# Editing a nanobody against enamine deaminase RidA

The target is enamine deaminase RidA from unclassified Chloroflexota.

Target sequence: MPDRQLYSTRTKWEFQIGYSRAVRDGEHVRLAGTAGLDDNGAPVPGGAAAQMRRAFEIAERALKEVGARFEDVVMTRIYVKDATDIMDVSVVHGEVFRDIRPATTIVQAGFVDPGILVEIEMEALVRH

Starting nanobody, numbered sequentially along the chain: EVQLQASGGGFVQPGGSLRLSCAASGAPVSDIPMGWFRQAPGKEREFVSAIVPFGANGHYYADSVKGRFTISRDNSKNTVYLQMNSLRAEDTATYYCAWGRVVRGGKIKYYWGQGTQVTVSS

Backbone model:
């Protein structure tokens, strides 16, 4: 088997449904859709900017667990509930990725949990 | 530091058109998210439109202006435009262009140019 690393937050749903937070297969890392949730699974207060920052905290932890970092990210996908939040999420994305400049897609999307305002996916390529 | 100058407001009849300009200095408009907001007397400032530097130059609009307003930019003049067509009385407001950054405490601070007045009336 090729070396494959799975990162999980160890919830019962990850094991029962069969999904991972992040998967690394060789140089390639794929991060599952990540929302700005607190430790109890509720969206953090403070609007889309706060949720985006929290999602990045969670994403950074997941990347580190599989030996990657934000500098390795080549693709970001941003899903945003309302167009009124586009400026906020774009500014927060720039705080992290201004100099890294991954390929970036942003789309307006609906979420099952109505409190979620933004969700992100990432792909990284690790070349150390 | 980024500085913004909004212009192009005026008096117009319902159904008319205006083009607002937001000239920027201190950063290329192609590199920063920029937006238009408006504020009518007695109301809170509201989002109108944004242009972001991601992907295929995303253009976003509040529902109340979709199909009537078009945001664009001219990188050679370092300027963002808001073309406003089919204007209505409820579009009357002071219009502001803005950019933003994350500041201490994790909040976003928006930096506004001086506003330009748009008045839609018979």
């Amino acid at each position: 088997m090729p070396d494959r690393q799975l990162y999980s937050t160890r919830t019962k749903w990850e094991f029962q449904i069969g999904y991972s937070r992040a998967v690394r297969d060789g140089e390639h890392v794929r991060l599952a859709g990540t929302a700005g949730l607190d430790d109890n699974g509720a969206p953090v207060p403070g609007g889309a900017a706060a949720q985006m920052r929290r999602a990045f905290e969670i994403a950074e932890r997941a990347l580190k667990e599989v030996g990657a970092r934000f500098e390795d990210v080549v693709m970001t996908r941003i899903y945003v509930k309302d167009a009124t939040d586009i400026m906020d999420v774009s500014v927060v994305h720039g705080e992290v990725f201004r100099d890294i400049r991954p390929a970036t897609t942003i789309v307006q999307a609906g979420f099952v949990d109505p409190g979620i305002l933004v969700e992100i996916e990432m792909e990284a390529l690790v070349r150390h | 530091e980024v500085q913004l100058q909004a212009s192009g407001g005026g008096f117009v009849q319902p159904g008319g058109s205006l083009r607002l300009s937001c000239a920027a200095s201190g950063a290329p408009v192609s590199d920063i998210p920029m937006g238009w907001f408006r504020q009518a007397p007695g109301k809170e400032r509201e989002f109108v439109s944004a242009i972001v530097p991601f992907g295929a130059n995303g253009h976003y609009y509040a529902d109340s202006v979709k199909g009537r307003f078009t945001i664009s930019r001219d990188n050679s003049k370092n300027t963002v435009y808001l073309q406003m067509n089919s204007l209505r009385a409820e579009d009357t407001a002071t219009y502001y262009c803005a950019w933003g950054r994350v500041v201490r405490g994790g909040k976003i601070k928006y930096y506004w140019g001086q506003g330009t007045q748009v008045t839609v009336s018979s």

All structures and binding outcomes here are computed predictions, untested by experiment.

## Mutant 1: G35L

Q: Binder G35, in CDR1, only grazes M87 on a target helix. How is predicted binding affected by G35L?

A: Negatively. The model cannot place the mutant on the target with confidence. Glycine has no side chain, and there may be no room here for leucine. The starting design remains the parent, the best design so far, on which each mutant is built and against which it is judged.

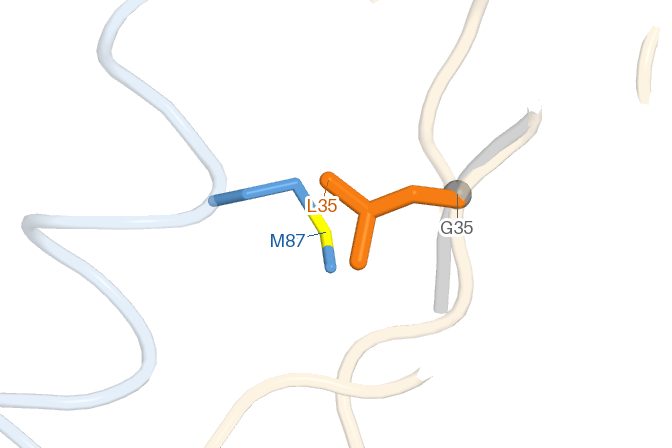
G35L near target M87, with the mutant overlaid on the parent's pose, the old side chain in gray, the new one in orange and target residues in blue. Here and below, any dashes link polar atoms that lie close in one sampled model; a bond that most other predictions lack is treated as absent in the text.

## Mutant 2: P33V

Q: Binder P33, in CDR1, rests against target M87 and S90. What is the predicted binding consequence of P33V?

A: Improvement. V33 keeps those contacts and also reaches target V91, while binder framework residue F37 now meets M87. A branched, nonpolar side chain probably fits this greasy stretch of helix better than the proline ring. P33V is carried forward.

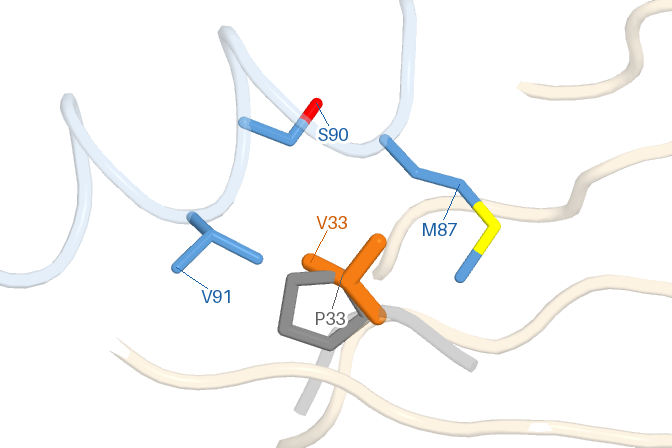
P33V beside target M87, S90 and V91.

## Mutant 3: G100T

Q: Binder G100, in CDR3, lightly brushes target V91. Is G100T predicted to be harmful or helpful?

A: Helpful, apparently, and by a wide margin. T100 packs against target M87. Binder I108 loses touch with target A49, and binder Y110 gives up its hydrogen bond to the backbone of target D88, though it keeps the one to the side chain. Threonine may fill a gap left by glycine and steady the loop. G100T joins the parent.

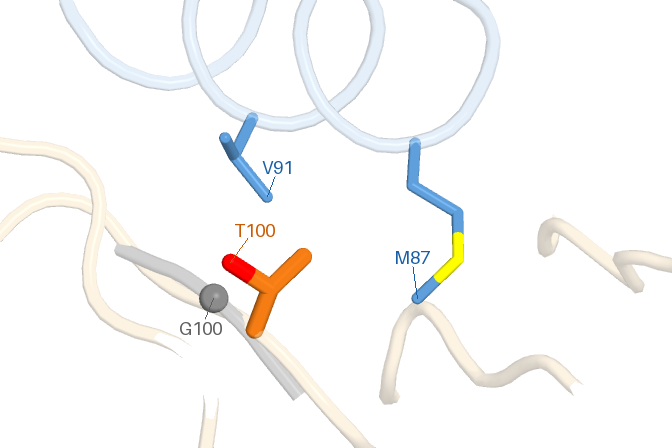
G100T with target M87 and V91.

## Mutant 4: A98I+Y110S

Q: In the binder's CDR3, A98 just reaches target M87, while Y110 lies against M87 and hydrogen-bonds to target D88. True or false: compared with the parent, A98I+Y110S changes predicted binding very little.

A: False; it deteriorates sharply. I98 packs against M87, but S110 makes no lasting contact. Binder F37 leaves M87, and binder T100 shifts from M87 to target V91. Serine is probably too short to replace tyrosine, though isoleucine could also be crowding its neighbours, so neither edit can be blamed alone. Both are dropped.

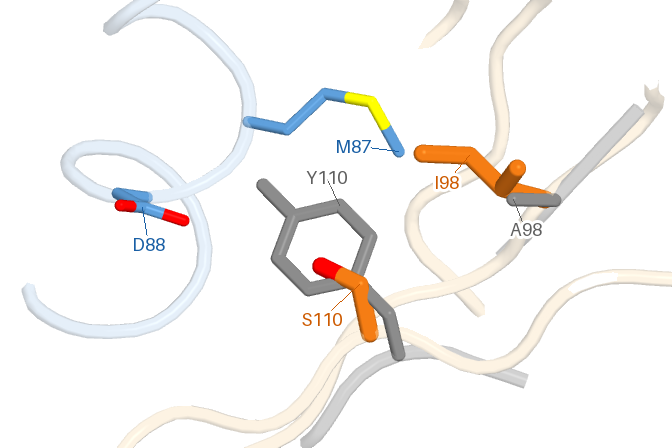
A98I+Y110S with target M87 and D88.

## Mutant 5: F54P+Y110G

Q: Binder F54, in CDR2, contacts target S90 on the helix and T104 and I106 on a strand. Binder Y110 engages target M87 and D88. How would you rate F54P+Y110G as a modification to binding?

A: Very harmful, most likely. No reliable bound arrangement is predicted. Glycine removes both the ring and the hydroxyl at 110, and proline may distort the CDR2 backbone. Either could be responsible, and the parent stays.

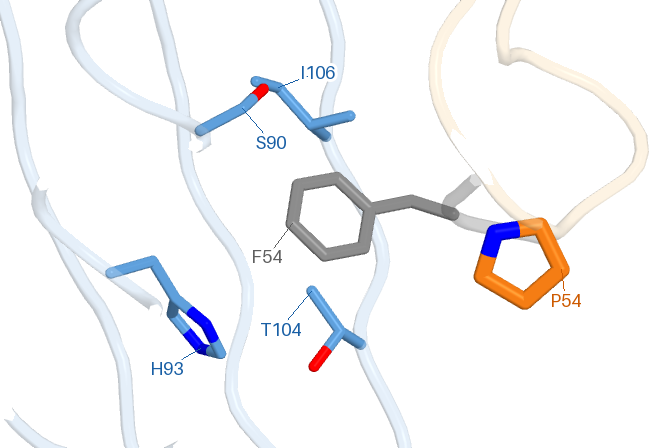
F54P near target S90, H93, T104 and I106, with the mutant overlaid on the parent's pose.

## Mutant 6: K107E

Q: Binder K107, in CDR3, has no persistent contact with the target. How is predicted binding affected by K107E?

A: It isn't, really. E107 also stays clear of the target. Reversing the charge presumably matters little because the side chain has no partner across the interface. The edit is not kept.

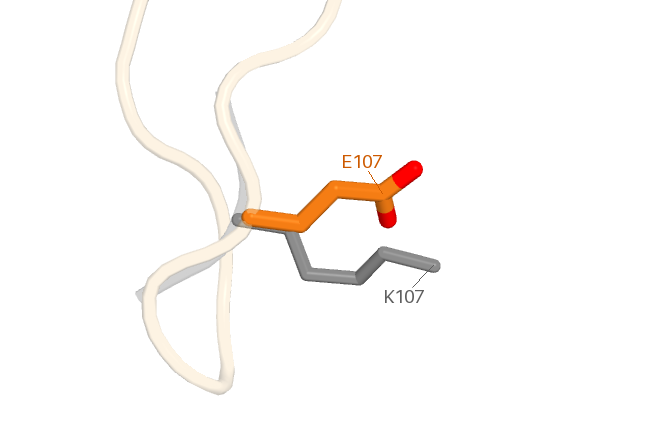
K107E, with no target residue close enough to be drawn.

## Mutant 7: G35E

Q: Binder G35 sits at the fringe of target M87. What verdict describes the predicted binding consequence of G35E?

A: Decline. The drop is large, and the model finds no convincing placement. As with leucine, space is probably short, and burying a negative charge near a nonpolar methionine could add to the cost. The parent keeps glycine.

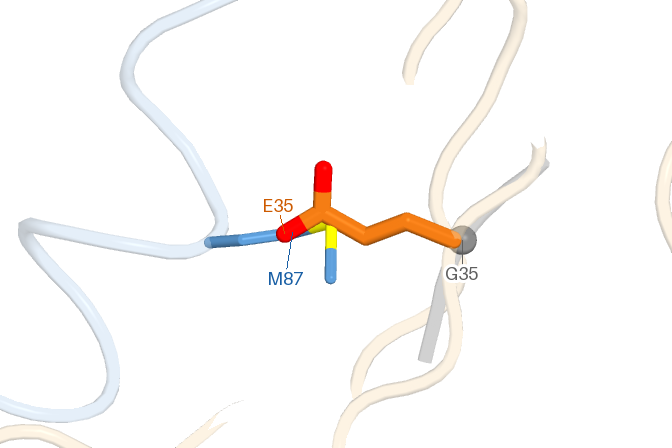
G35E near target M87, with the mutant overlaid on the parent's pose.

## Mutant 8: F54I

Q: Binder F54 lies against target S90, T104 and I106. Is F54I expected to help or harm binding?

A: Neither, apparently. I54 touches the same residues, which suggests that an aromatic ring offers nothing special here. The parent is unchanged.

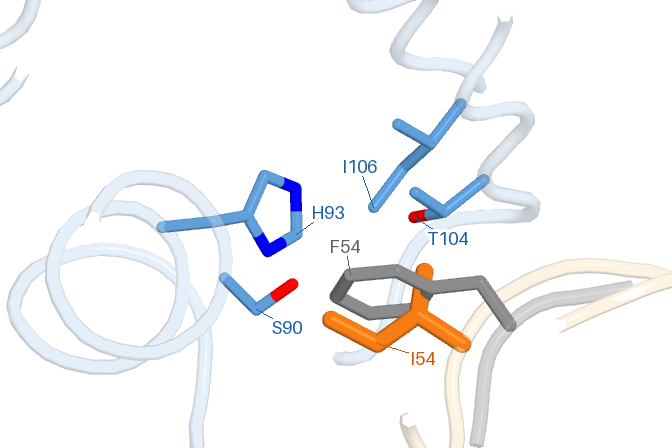
F54I among target S90, H93, T104 and I106.

## Mutant 9: G55L+Y110V

Q: Binder G55, in CDR2, skims target T104, and binder Y110 contacts target M87 and D88. True or false: G55L+Y110V leaves predicted binding close to the parent's.

A: False; it deteriorates greatly, and no trustworthy complex emerges. Valine cannot hydrogen-bond to D88 as tyrosine does, and leucine may be too bulky beside the target strand. Every mutant lacking Y110 has fared badly, which points to the tyrosine, but each carries a second edit. Neither edit is kept.

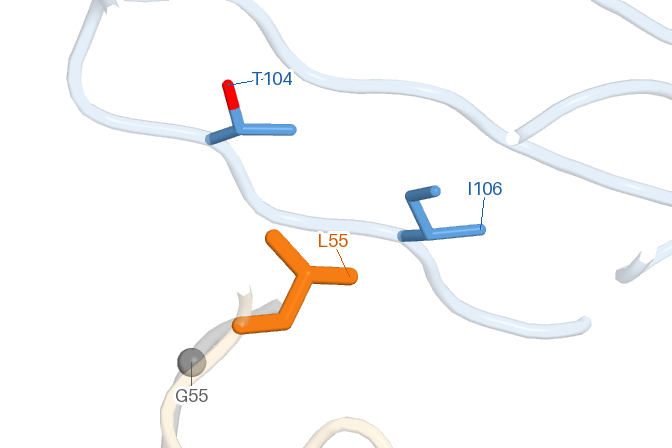
G55L beside target T104 and I106.

## Mutant 10: F54A

Q: The ring of binder F54 spans target S90, T104 and I106. Rate F54A for its predicted effect on binding.

A: Neutral, most likely. A54 has no stable target contact, while binder framework residue K66 gains a hydrogen bond to target Q108. That bond may offset the loss, or the packing at 54 may simply be worth little. With isoleucine also tolerated, this position looks permissive. The parent retains F54.

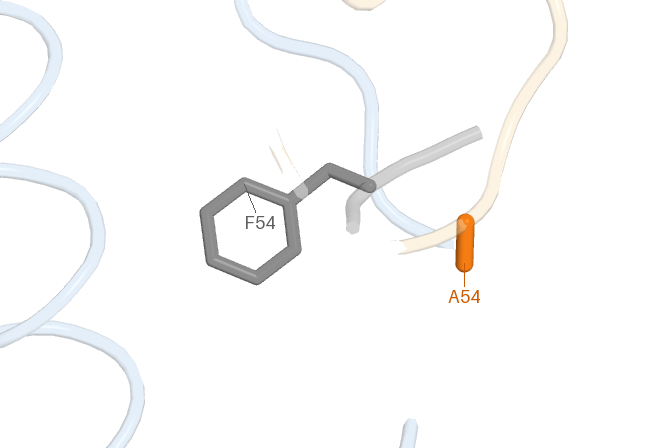
F54A, with the parent overlaid on the mutant's pose and no target residue near enough to be drawn.

## Mutant 11: V102A

Q: Binder V102, in CDR3, nestles against target V91 and E95. How does V102A affect predicted binding?

A: Negatively. A102 still touches E95 but no longer reaches V91. Valine's extra methyl groups probably supply useful hydrophobic contact with the helix, so here, unlike at 54, trimming to alanine has a cost. The parent keeps V102.

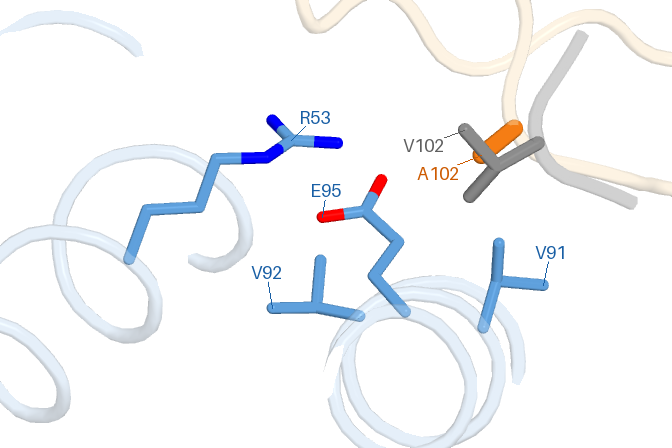
V102A with target R53, V91, V92 and E95.

## Mutant 12: M34Y

Q: Binder M34, in CDR1, makes only glancing contact with target M87. Describe the predicted binding consequence of M34Y.

A: Decline. Y34 is just as marginal to M87, and binder Y110 gains packing against target D88, so the contacts do not explain the result. This position usually points into a nanobody's core, where a rigid tyrosine might fit poorly. The edit is discarded.

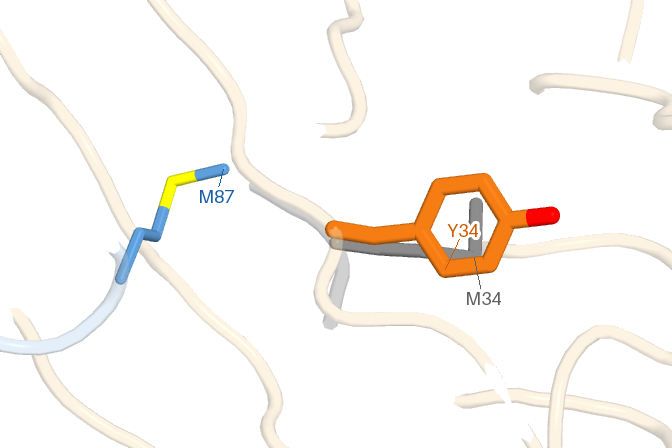
M34Y near target M87.

## Mutant 13: P28D+G55A

Q: Binder P28, in CDR1, has no regular target contact, and binder G55 only brushes target T104. Is P28D+G55A harmful or helpful to predicted binding?

A: Helpful, apparently. D28 stays off the target, while A55 packs against target I106. The backbone of binder A56 now hydrogen-bonds to that of target T104, and binder K66 bonds to target Q108. A small methyl group may help seat CDR2 along the strand, but the edits are not tested apart and P28D could contribute indirectly. Both enter the parent.

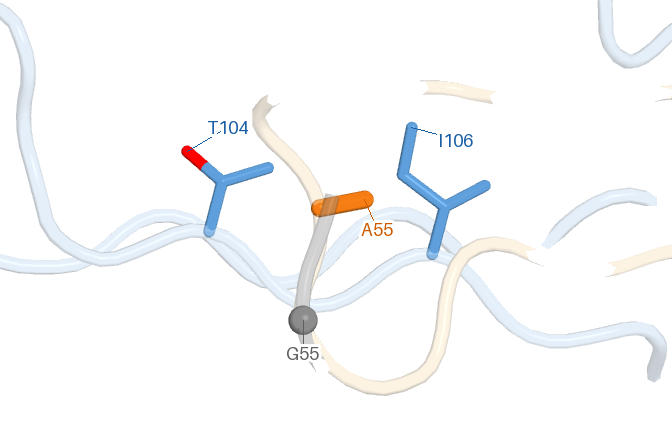
G55A beside target T104 and I106.

## Mutant 14: T100W

Q: In the current parent, binder T100 sits against target M87 and V91. True or false: T100W makes little difference to predicted binding.

A: False; it deteriorates severely. The model no longer docks the binder with confidence. Threonine does much better than either glycine or tryptophan, suggesting a small space that rewards filling but cannot hold a double ring. T100 stays.

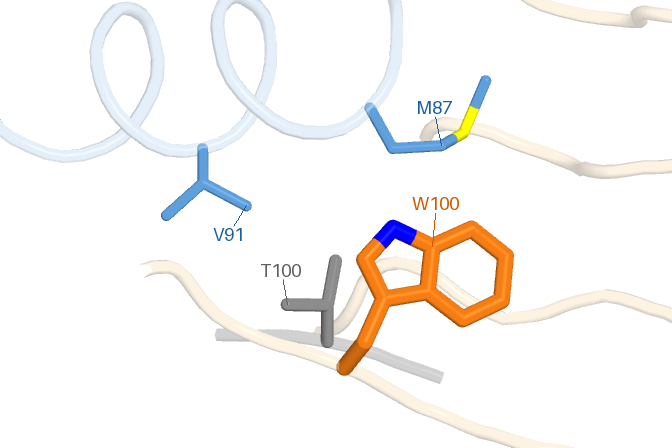
T100W with target M87 and V91.

## Mutant 15: R101Y

Q: Binder R101, in CDR3, has only a faint contact with target V91. How does R101Y rate as a modification to predicted binding?

A: Harmful, most likely. Y101 gets no better hold on V91, and the hydrogen bond from binder K66 to target Q108 disappears. A subtle shift of the whole binder is possible, but the local contacts offer no clear explanation. The parent keeps R101.

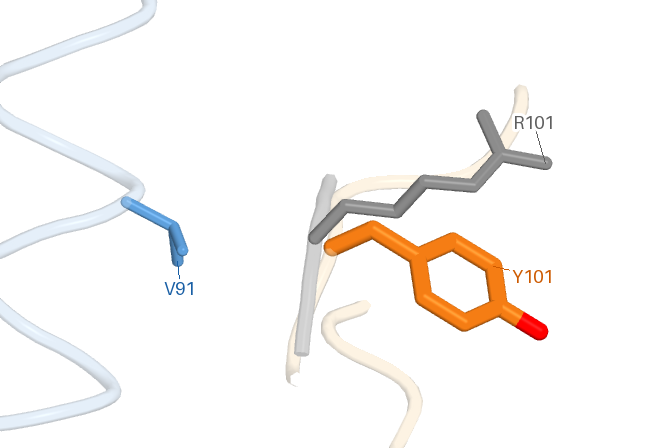
R101Y near target V91.

## What this target wants from a binder

The best design is mutant 13, which carries P28D+P33V+G55A+G100T. Its modelled interface is confident, and it is predicted to bind far better than the starting nanobody.

Final sequence: EVQLQASGGGFVQPGGSLRLSCAASGADVSDIVMGWFRQAPGKEREFVSAIVPFAANGHYYADSVKGRFTISRDNSKNTVYLQMNSLRAEDTATYYCAWTRVVRGGKIKYYWGQGTQVTVSS

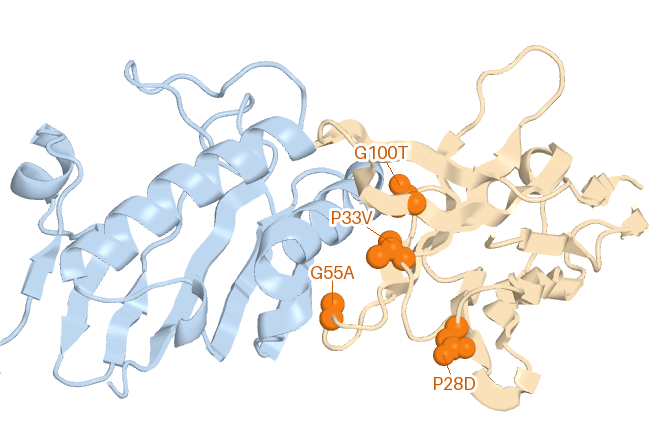
The whole final complex, with the target in pale blue, the binder in pale orange and the side chains that differ from the start as orange spheres.

The predictions favor close, largely nonpolar packing around target M87 and V91. Binder V33 and T100, both compact and branched, touch this pair, and T100 brings the clearest gain. Binder V102 needs enough reach to meet V91. Binder F37 and A50 also cover M87, while I108 covers V91. Binder Y110 offers a ring to M87 and a hydrogen bond to target D88, and looks worth preserving, although it is never edited alone.

Along the target strand, the favored design places a small alanine at binder 55 against I106 and pairs the backbone of binder A56 with T104. Binder Y60 and K66 add hydrogen bonds to the target's I106 backbone and Q108, respectively. Binder 54 tolerates isoleucine or alanine, and 107 tolerates a charge reversal, neither with a predicted gain.

The predictions argue against leucine or glutamate at binder 35, tryptophan at 100, alanine at 102, and tyrosine at 34 or 101. Overall, they favor filling small gaps with modest side chains and avoiding bulk where the binder already lies close to the target helix.